Student: How does a nanobody grip a site that mixes greasy side chains, exposed backbone and acidic loops? The target is a lipocalin-like domain-containing protein from a Verrucomicrobiota bacterium.

Target sequence: MNLKKQIAVIVLALTATTSPVWSQDRQPLPSPTAHTLHGTWRVTRTGVDCITGQDILSFPAIMTFNQGGTYTGYGVPPGGDPGQGTEYGVWQREPGSHNYSNRAVFYSYTAEGDFDGRGEATEAIQLTTADSFTGTGTVQIFDADGNLIATICATSTGTRFE

Starting nanobody: DVQLVESGGGSVQAGGSLRLSCAASGRTLSIYGMAWFRQAPGKEREFVVAIGARRRSTSYADSVKGRFTISVDNAKDTVYLQMNSLKPEDTAVYYCAAWFLNSEDKTVQPYWGLGTQVTVSS

The two are predicted to dock like this:
């Protein structure tokens, strides 16, 4: 009776040490329950052709995904509007996956301080490792009167800030 | 349908100046923005300068600030890059890029020129 319990304990202890060193070069993606999109990320955004996916122009951004599903971020492409404001929005995880969605708005103002429109962004994000992601999305640009004036397609790559 | 043609490249000694032109032609499309890129032999293409169509906001790479100036002539549908105080490190093929707005769905589409060689000798 006691010998079977002692054998079971020893076997369980021995099976906890079987990770071979040579398999570490190809680490799997972390489980979705271990790491999420939560946190702050250094991001490279790339404007792309909406049809072909051809890269146009890349620029840096910072994105913060808060616990509880709120989002803030900022990054303006070269030649972009200096009056573009901070992005505010929401994010959510597709349950049981490495996939996330992000929706955000930013407002734009002229140098004189007049309202100049808004951008509405949506992005599908996939964690590729615990500390990296890729994303694809669009930004719809509206003028001050609320008319759609441009749709920009973009990809992103992110690395965790900390 | 839309064509971008660069001109104004050539050879110059260090400290000299060149003016590049980029003309857009073809069916009328709304321009969303324009940029210059360059690529030196054995290096990746790098950003030089961009100008936005709405506010004509400009953004320069640090390596060219104060020496290069972008401007637009709307009457000629032409973008210029004035390059002053040229250095051997500025030697590259310079590419014009423009982003055009599709009138039906408002999507932004890029077009690239074929490039013009700039050579700066010591």
């Amino acid at each position: 009776m006691n010998l079977k319990k002692q054998i079971a304990v020893i076997v369980l202890a021995l099976t906890a040490t079987t990770s071979p060193v040579w398999s570490q070069d190809r680490q799997p993606l972390p489980s979705p329950t271990a790491h999420t999109l939560h946190g702050t990320w250094r991001v490279t955004r790339t404007g792309v052709d909406c049809i072909t996916g051809q890269d146009i122009l890349s620029f840096p951004a910072i994105m913060t995904f808060n616990q509880g599903g709120t989002y803030t971020g900022y990054g303006v492409p070269p030649g972009g509007d200096p009056g573009q404001g901070t992005e505010y929005g929401v994010w959510q995880r597709e349950p049981g996956s490495h996939n996330y969605s992000n929706r955000a708005v930013f407002y734009s103002y002229t140098a004189e301080g007049d309202f100049d429109g808004r951008g509405e962004a949506t992005e599908a994000i996939q964690l590729t490792t615990a500390d990296s992601f890729t994303g694809t999305g669009t930004v719809q640009i509206f003028d001050a009167d609320g008319n759609l004036i441009a749709t920009i397609c973009a990809t992103s790559t992110g690395t965790r800030f900390e | 349908d839309v064509q971008l043609v660069e001109s104004g490249g050539g050879s110059v000694q260090a400290g000299g100046s060149l003016r590049l032109s980029c003309a857009a032609s073809g069916r009328t499309l709304s321009i969303y923005g324009m940029a210059w890129f360059r690529q030196a032999p054995g290096k990746e293409r790098e950003f030089v300068v961009a100008i936005g169509a709405r506010r004509r906001s400009t953004s320069y790479a640090d390596s060219v600030k104060g020496r290069f100036t972008i401007s637009v002539d709307n009457a000629k549908d032409t973008v210029y890059l004035q390059m002053n105080s040229l250095k051997p490190e500025d030697t590259a093929v310079y590419y014009c890029a423009a982003w055009f707005l599709n009138s039906e769905d408002k999507t932004v589409q890029p077009y690239w020129g074929l490039g013009t060689q700039v050579t700066v000798s010591s």

Tutor: It has to cover nonpolar surface without stranding polar groups. Initially, CDR3 lies against target I56, L57 and I149 to I152, while CDR2 meets target P78, G79 and D116. Numbering is sequential along each chain. Every structure and outcome here comes from computation, not experiment.

Student: My colleague thinks W99→F, in the binder's CDR3, weakens binding. Is that so?

Tutor: No, predicted binding is stronger, making this the baseline that later variants build on. Tryptophan touches target I56 and L57; phenylalanine keeps only I56. The pose shifts, and binder R45 gains a hydrogen bond to target D55's backbone. The smaller ring may let the binder settle better.

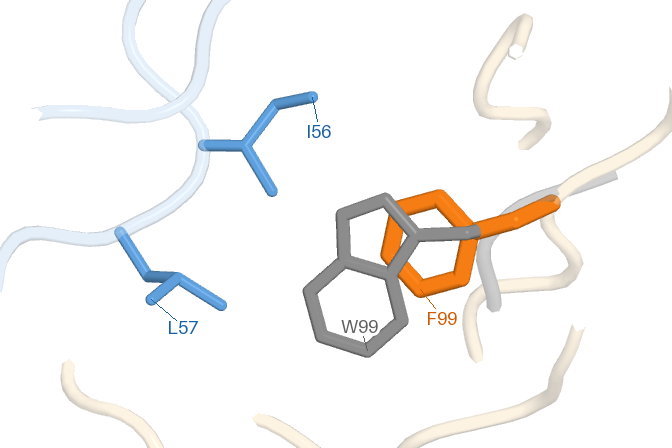
W99→F beside target I56 and L57, with the old side chain gray, the new one orange and target residues blue. In every panel, a dashed line is a polar contact in that particular model; the text goes by what most predictions agree on, which may be fewer bonds.

Student: Do Y32→R, L101→I and T107→V make a better binder?

Tutor: No, a poorer one is predicted. In CDR1, Y32 loses target A150 and I152; in CDR3, position 101 also leaves A150, while V107 keeps threonine's contacts. The binder moves, and its R54 loses a salt bridge to target D116. Uncovering that nonpolar patch probably hurts, though no mutation is isolated.

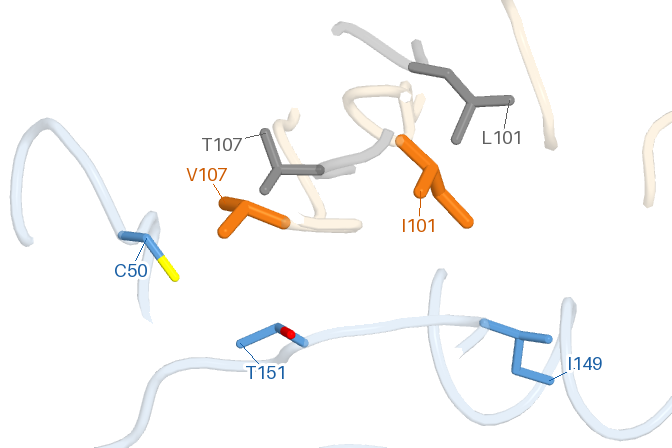
T107→V and L101→I near target C50, I149 and T151, with the old binder laid onto the new pose.

Student: With Y32→E, R55→H and P110→F, would binding strengthen?

Tutor: No, it is expected to weaken. Y32's packing goes again, and histidine loses the salt bridges from CDR2's R55 to target D81 and D116. F110 adds contacts, but R54 also leaves D116 as the pose shifts. Removing positive charge plausibly suits this acidic area badly.

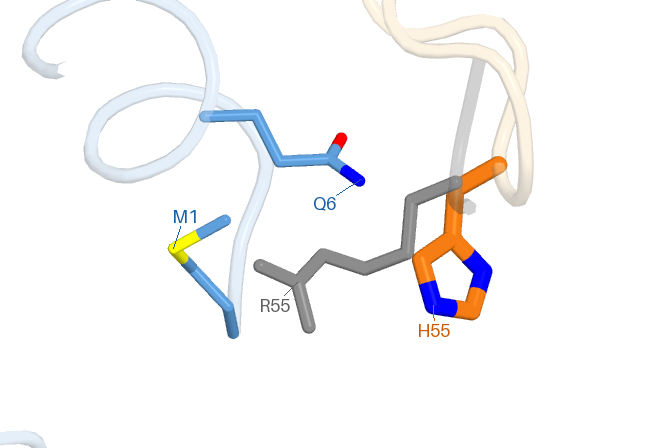
R55→H near target M1 and Q6, with the old binder laid onto the new pose.

Student: Is binding lost with S57→T and P110→G?

Tutor: No, the prediction is a gain, and both carry forward. Serine only grazes target G79, whereas threonine, with its extra methyl, rests against G79 and P82. Glycine gives up proline's packing on target D49 and I56 but hydrogen-bonds to D49 through its backbone, which has the NH that proline lacks. In the adjusted pose, binder F99 reaches target G47 and V48. Either mutation could be responsible.

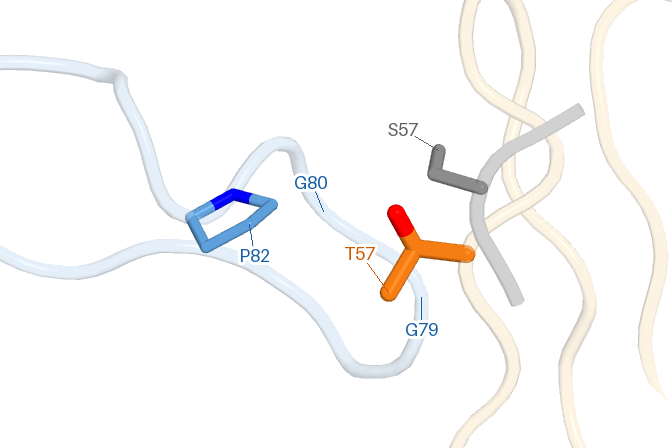
S57→T beside target G79, G80 and P82.

Student: How does L101→G alter the interaction?

Tutor: It is greatly diminished in the prediction. Leucine covers target A150; glycine holds nothing steadily. The pose changes, costing binder T57 and F99 some packing. Leucine may brace the wider interface, and glycine may also loosen CDR3.

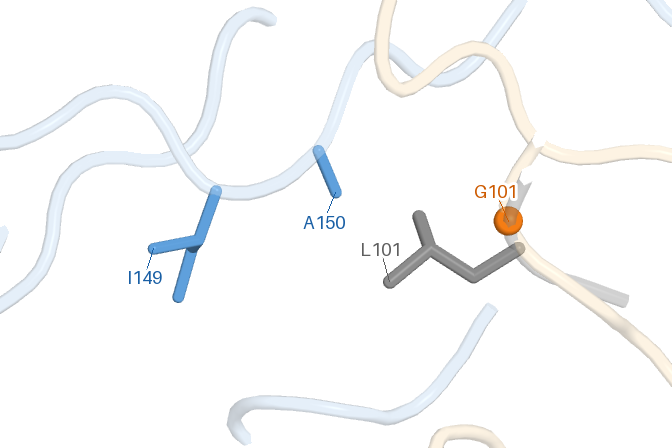
L101→G near target I149 and A150.

Student: My colleague expects poorer binding from S59→A with T107→I. Do you agree?

Tutor: Yes, predicted binding is far poorer. In the baseline, binder S59 touches target P78 and T107 touches target C50. Both mutations remove a hydroxyl, but the variant has no reliable pose, so contacts cannot explain the drop.

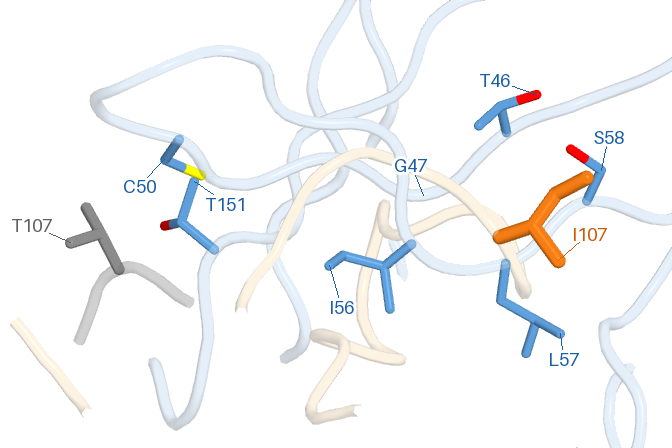
T107→I laid onto the earlier pose, near target T46, G47, C50, I56, L57, S58 and T151.

Student: Is the L101→V, G110→R version a better binder?

Tutor: No, it is predicted to be much poorer. Valine still touches target A150. Arginine keeps the backbone bond to target D49 and adds contacts with Q54 and I56. However, binder F99 loses target G47 and V48, and V108 loses its backbone pairing with target C50. The added bulk may unseat neighbouring residues.

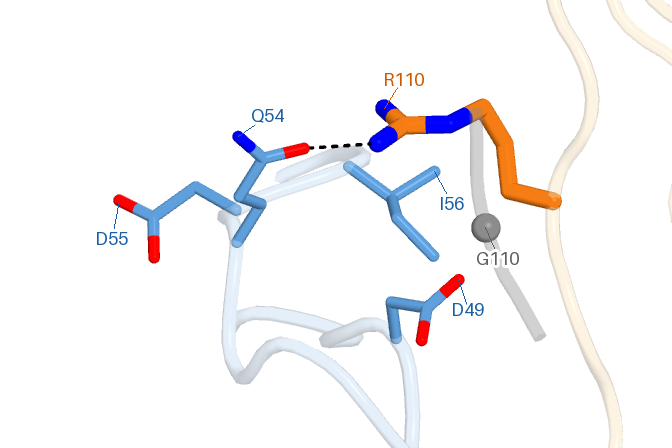
G110→R beside target D49, Q54, D55 and I56.

Student: Would T58→V, A98→S and G110→E strengthen binding?

Tutor: No, modelled binding weakens sharply. Binder T58 and A98 have no stable target contacts beforehand, while G110 bonds to target D49. Glutamate might repel that aspartate, but without a trustworthy pose this is conjecture.

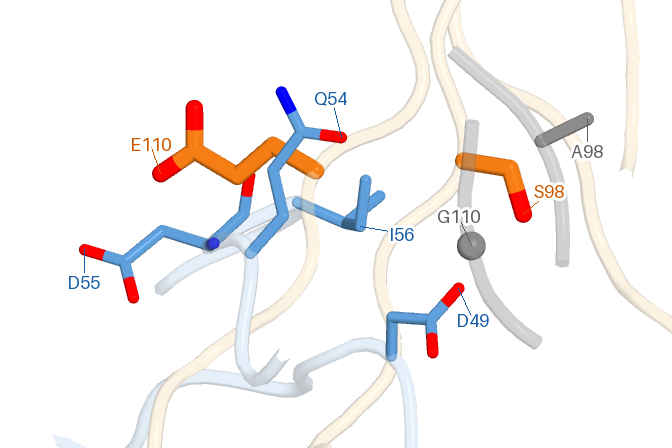
G110→E and A98→S laid onto the earlier pose, near target D49, Q54, D55 and I56.

Student: Does binding decline with G33→F, T107→I and V108→A?

Tutor: No, it is predicted to improve, and all three join the baseline. F33 fills a previously unused CDR1 position with a ring against target L57. I107 still touches target C50. A108 retains valine's packing on target I152 and its backbone bonds to C50 and T151, which need no large side chain. Since I107 is tolerated here, suspicion for the earlier drop leans toward S59→A.

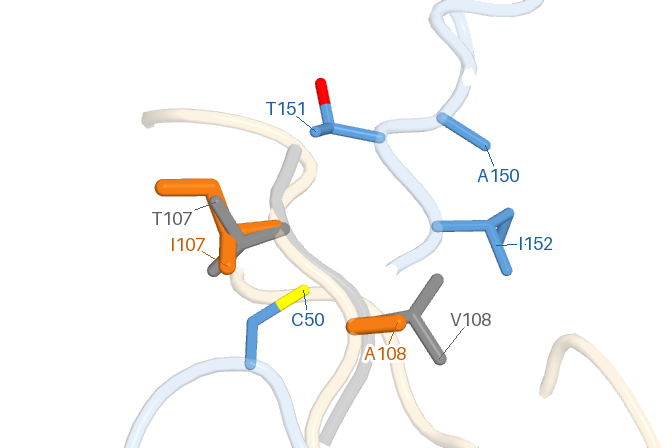
V108→A and T107→I beside target C50, A150, T151 and I152.

Student: What do T57→S, D105→E and G110→L do to the interaction?

Tutor: They diminish it greatly, by prediction. Serine merely brushes the target's G79 to P82 loop, where threonine fits snugly. Position 105 loses a marginal contact with target L148. Leucine trades the backbone bond to target D49 for packing on I56, and binder R55 switches from target D116 to D81. Several losses may add up.

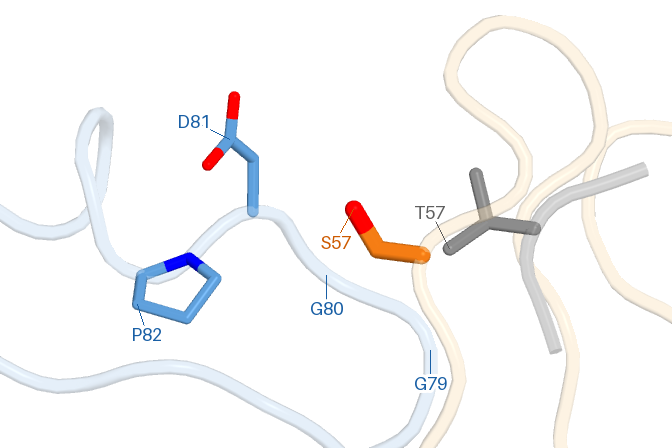
T57→S beside target G79, G80, D81 and P82.

Student: My colleague suspects F99→W with Y111→H binds more poorly. Does it?

Tutor: Yes, according to the prediction. Tryptophan keeps phenylalanine's contacts with target G47, V48 and I56, even adding a hydrogen bond to V48's backbone. Either residue at 111 only skims target I56. Binder Q109 loses target D49. The contacts explain little, though the result agrees with the earlier preference for phenylalanine.

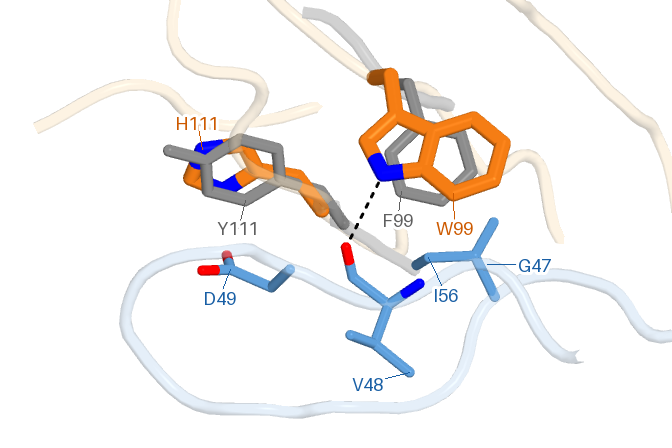
F99→W and Y111→H near target G47, V48, D49 and I56.

Student: Does F33→S give a better binder?

Tutor: No, a far poorer one is predicted. Serine cannot maintain the ring's contact with target L57, and binder K106 loses target A150. This lone mutation shows that F33 matters here, probably by burying the leucine.

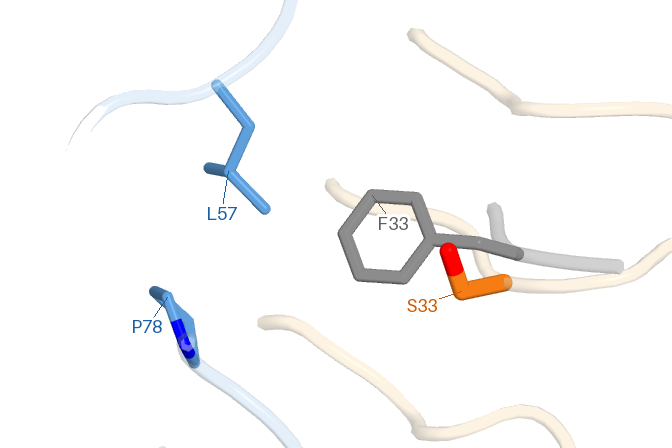
F33→S near target L57 and P78.

Student: If the binder carried S59→T, F99→M and Y111→K, would binding get stronger?

Tutor: No, computed binding stays about the same, so the baseline stands. Threonine keeps target P78 and adds a hydrogen bond to G79's backbone. Methionine covers the same target residues as phenylalanine, and position 111 remains peripheral. Position 99 apparently need not be aromatic, though effects could cancel.

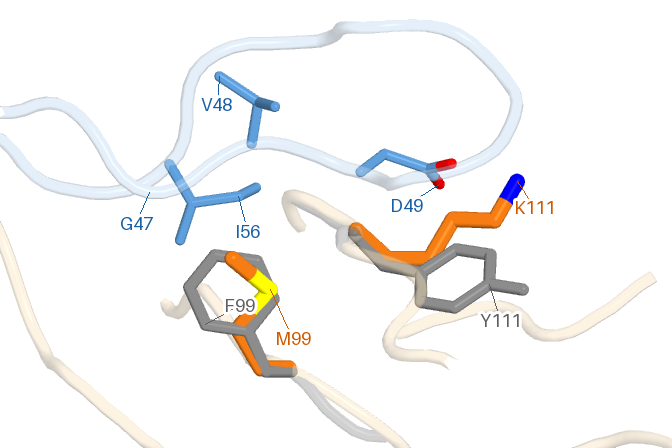
F99→M and Y111→K near target G47, V48, D49 and I56.

Student: Is binding lost with I107→V?

Tutor: No, it is predicted to be preserved, and the baseline keeps isoleucine. Both branched side chains touch target C50, so the extra carbon seems dispensable.

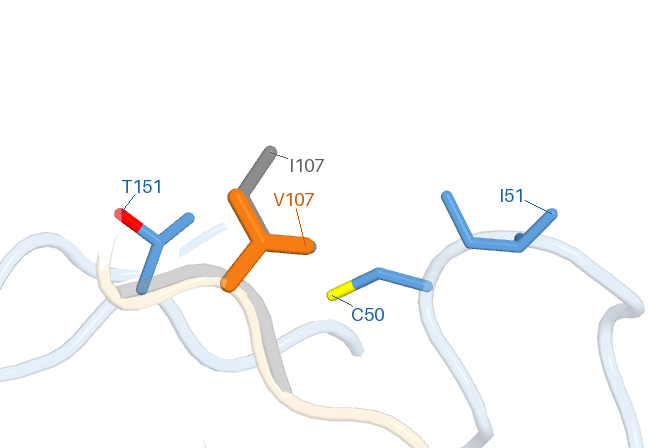
I107→V beside target C50, I51 and T151.

Student: How do D105→F, G110→L and Y111→N change the interaction?

Tutor: The predicted interaction is greatly diminished. Beforehand, binder D105 and Y111 lie at the fringe, while G110 bonds to target D49. No dependable pose emerges, leaving the cause unresolved, though position 110 again carries a bulky residue.

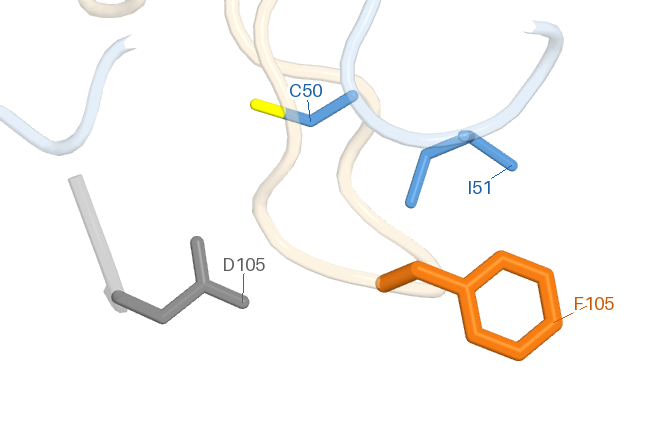
D105→F laid onto the earlier pose, near target C50 and I51.

Student: Which design is best overall?

Tutor: The one carrying G33→F, S57→T, W99→F, T107→I, V108→A and P110→G. It is predicted to bind far better than the start, with a confidently modelled interface.

Final sequence: DVQLVESGGGSVQAGGSLRLSCAASGRTLSIYFMAWFRQAPGKEREFVVAIGARRRTTSYADSVKGRFTISVDNAKDTVYLQMNSLKPEDTAVYYCAAFFLNSEDKIAQGYWGLGTQVTVSS

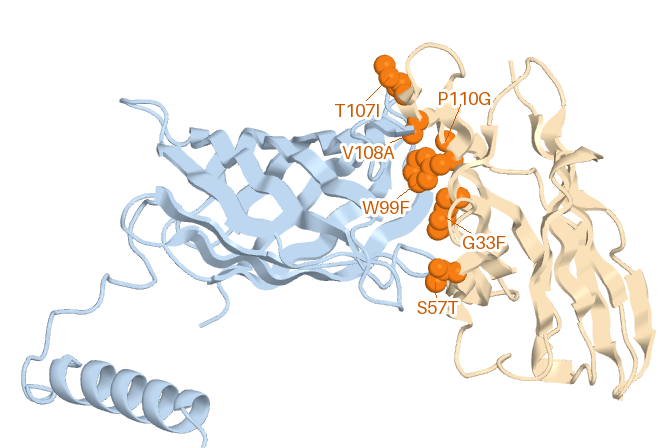
The whole final complex, target pale blue and binder pale orange, with side chains that differ from the start as orange spheres.

Student: So what does this target want?

Tutor: The predictions favor nonpolar cover: binder F33 on target L57, L101 on target A150, and phenylalanine or perhaps methionine at 99 against target G47, V48 and I56. Isoleucine or valine suits 107. Binder K106, A108 and G110 supply backbone bonds to target T151, C50 and D49.

With less certainty, since these positions never change alone, they favor Y32 on target A150 and I152, T57 and a small hydroxyl-bearing residue at 59 against the target's P78 to P82 loop, and R55 facing target D116, alongside the unmutated R54.

They disfavor stripping the side chain at 33 or 101, and tryptophan at 99. Every variant with charge at 32 or a large residue at 110 also fares worse, although always alongside other mutations.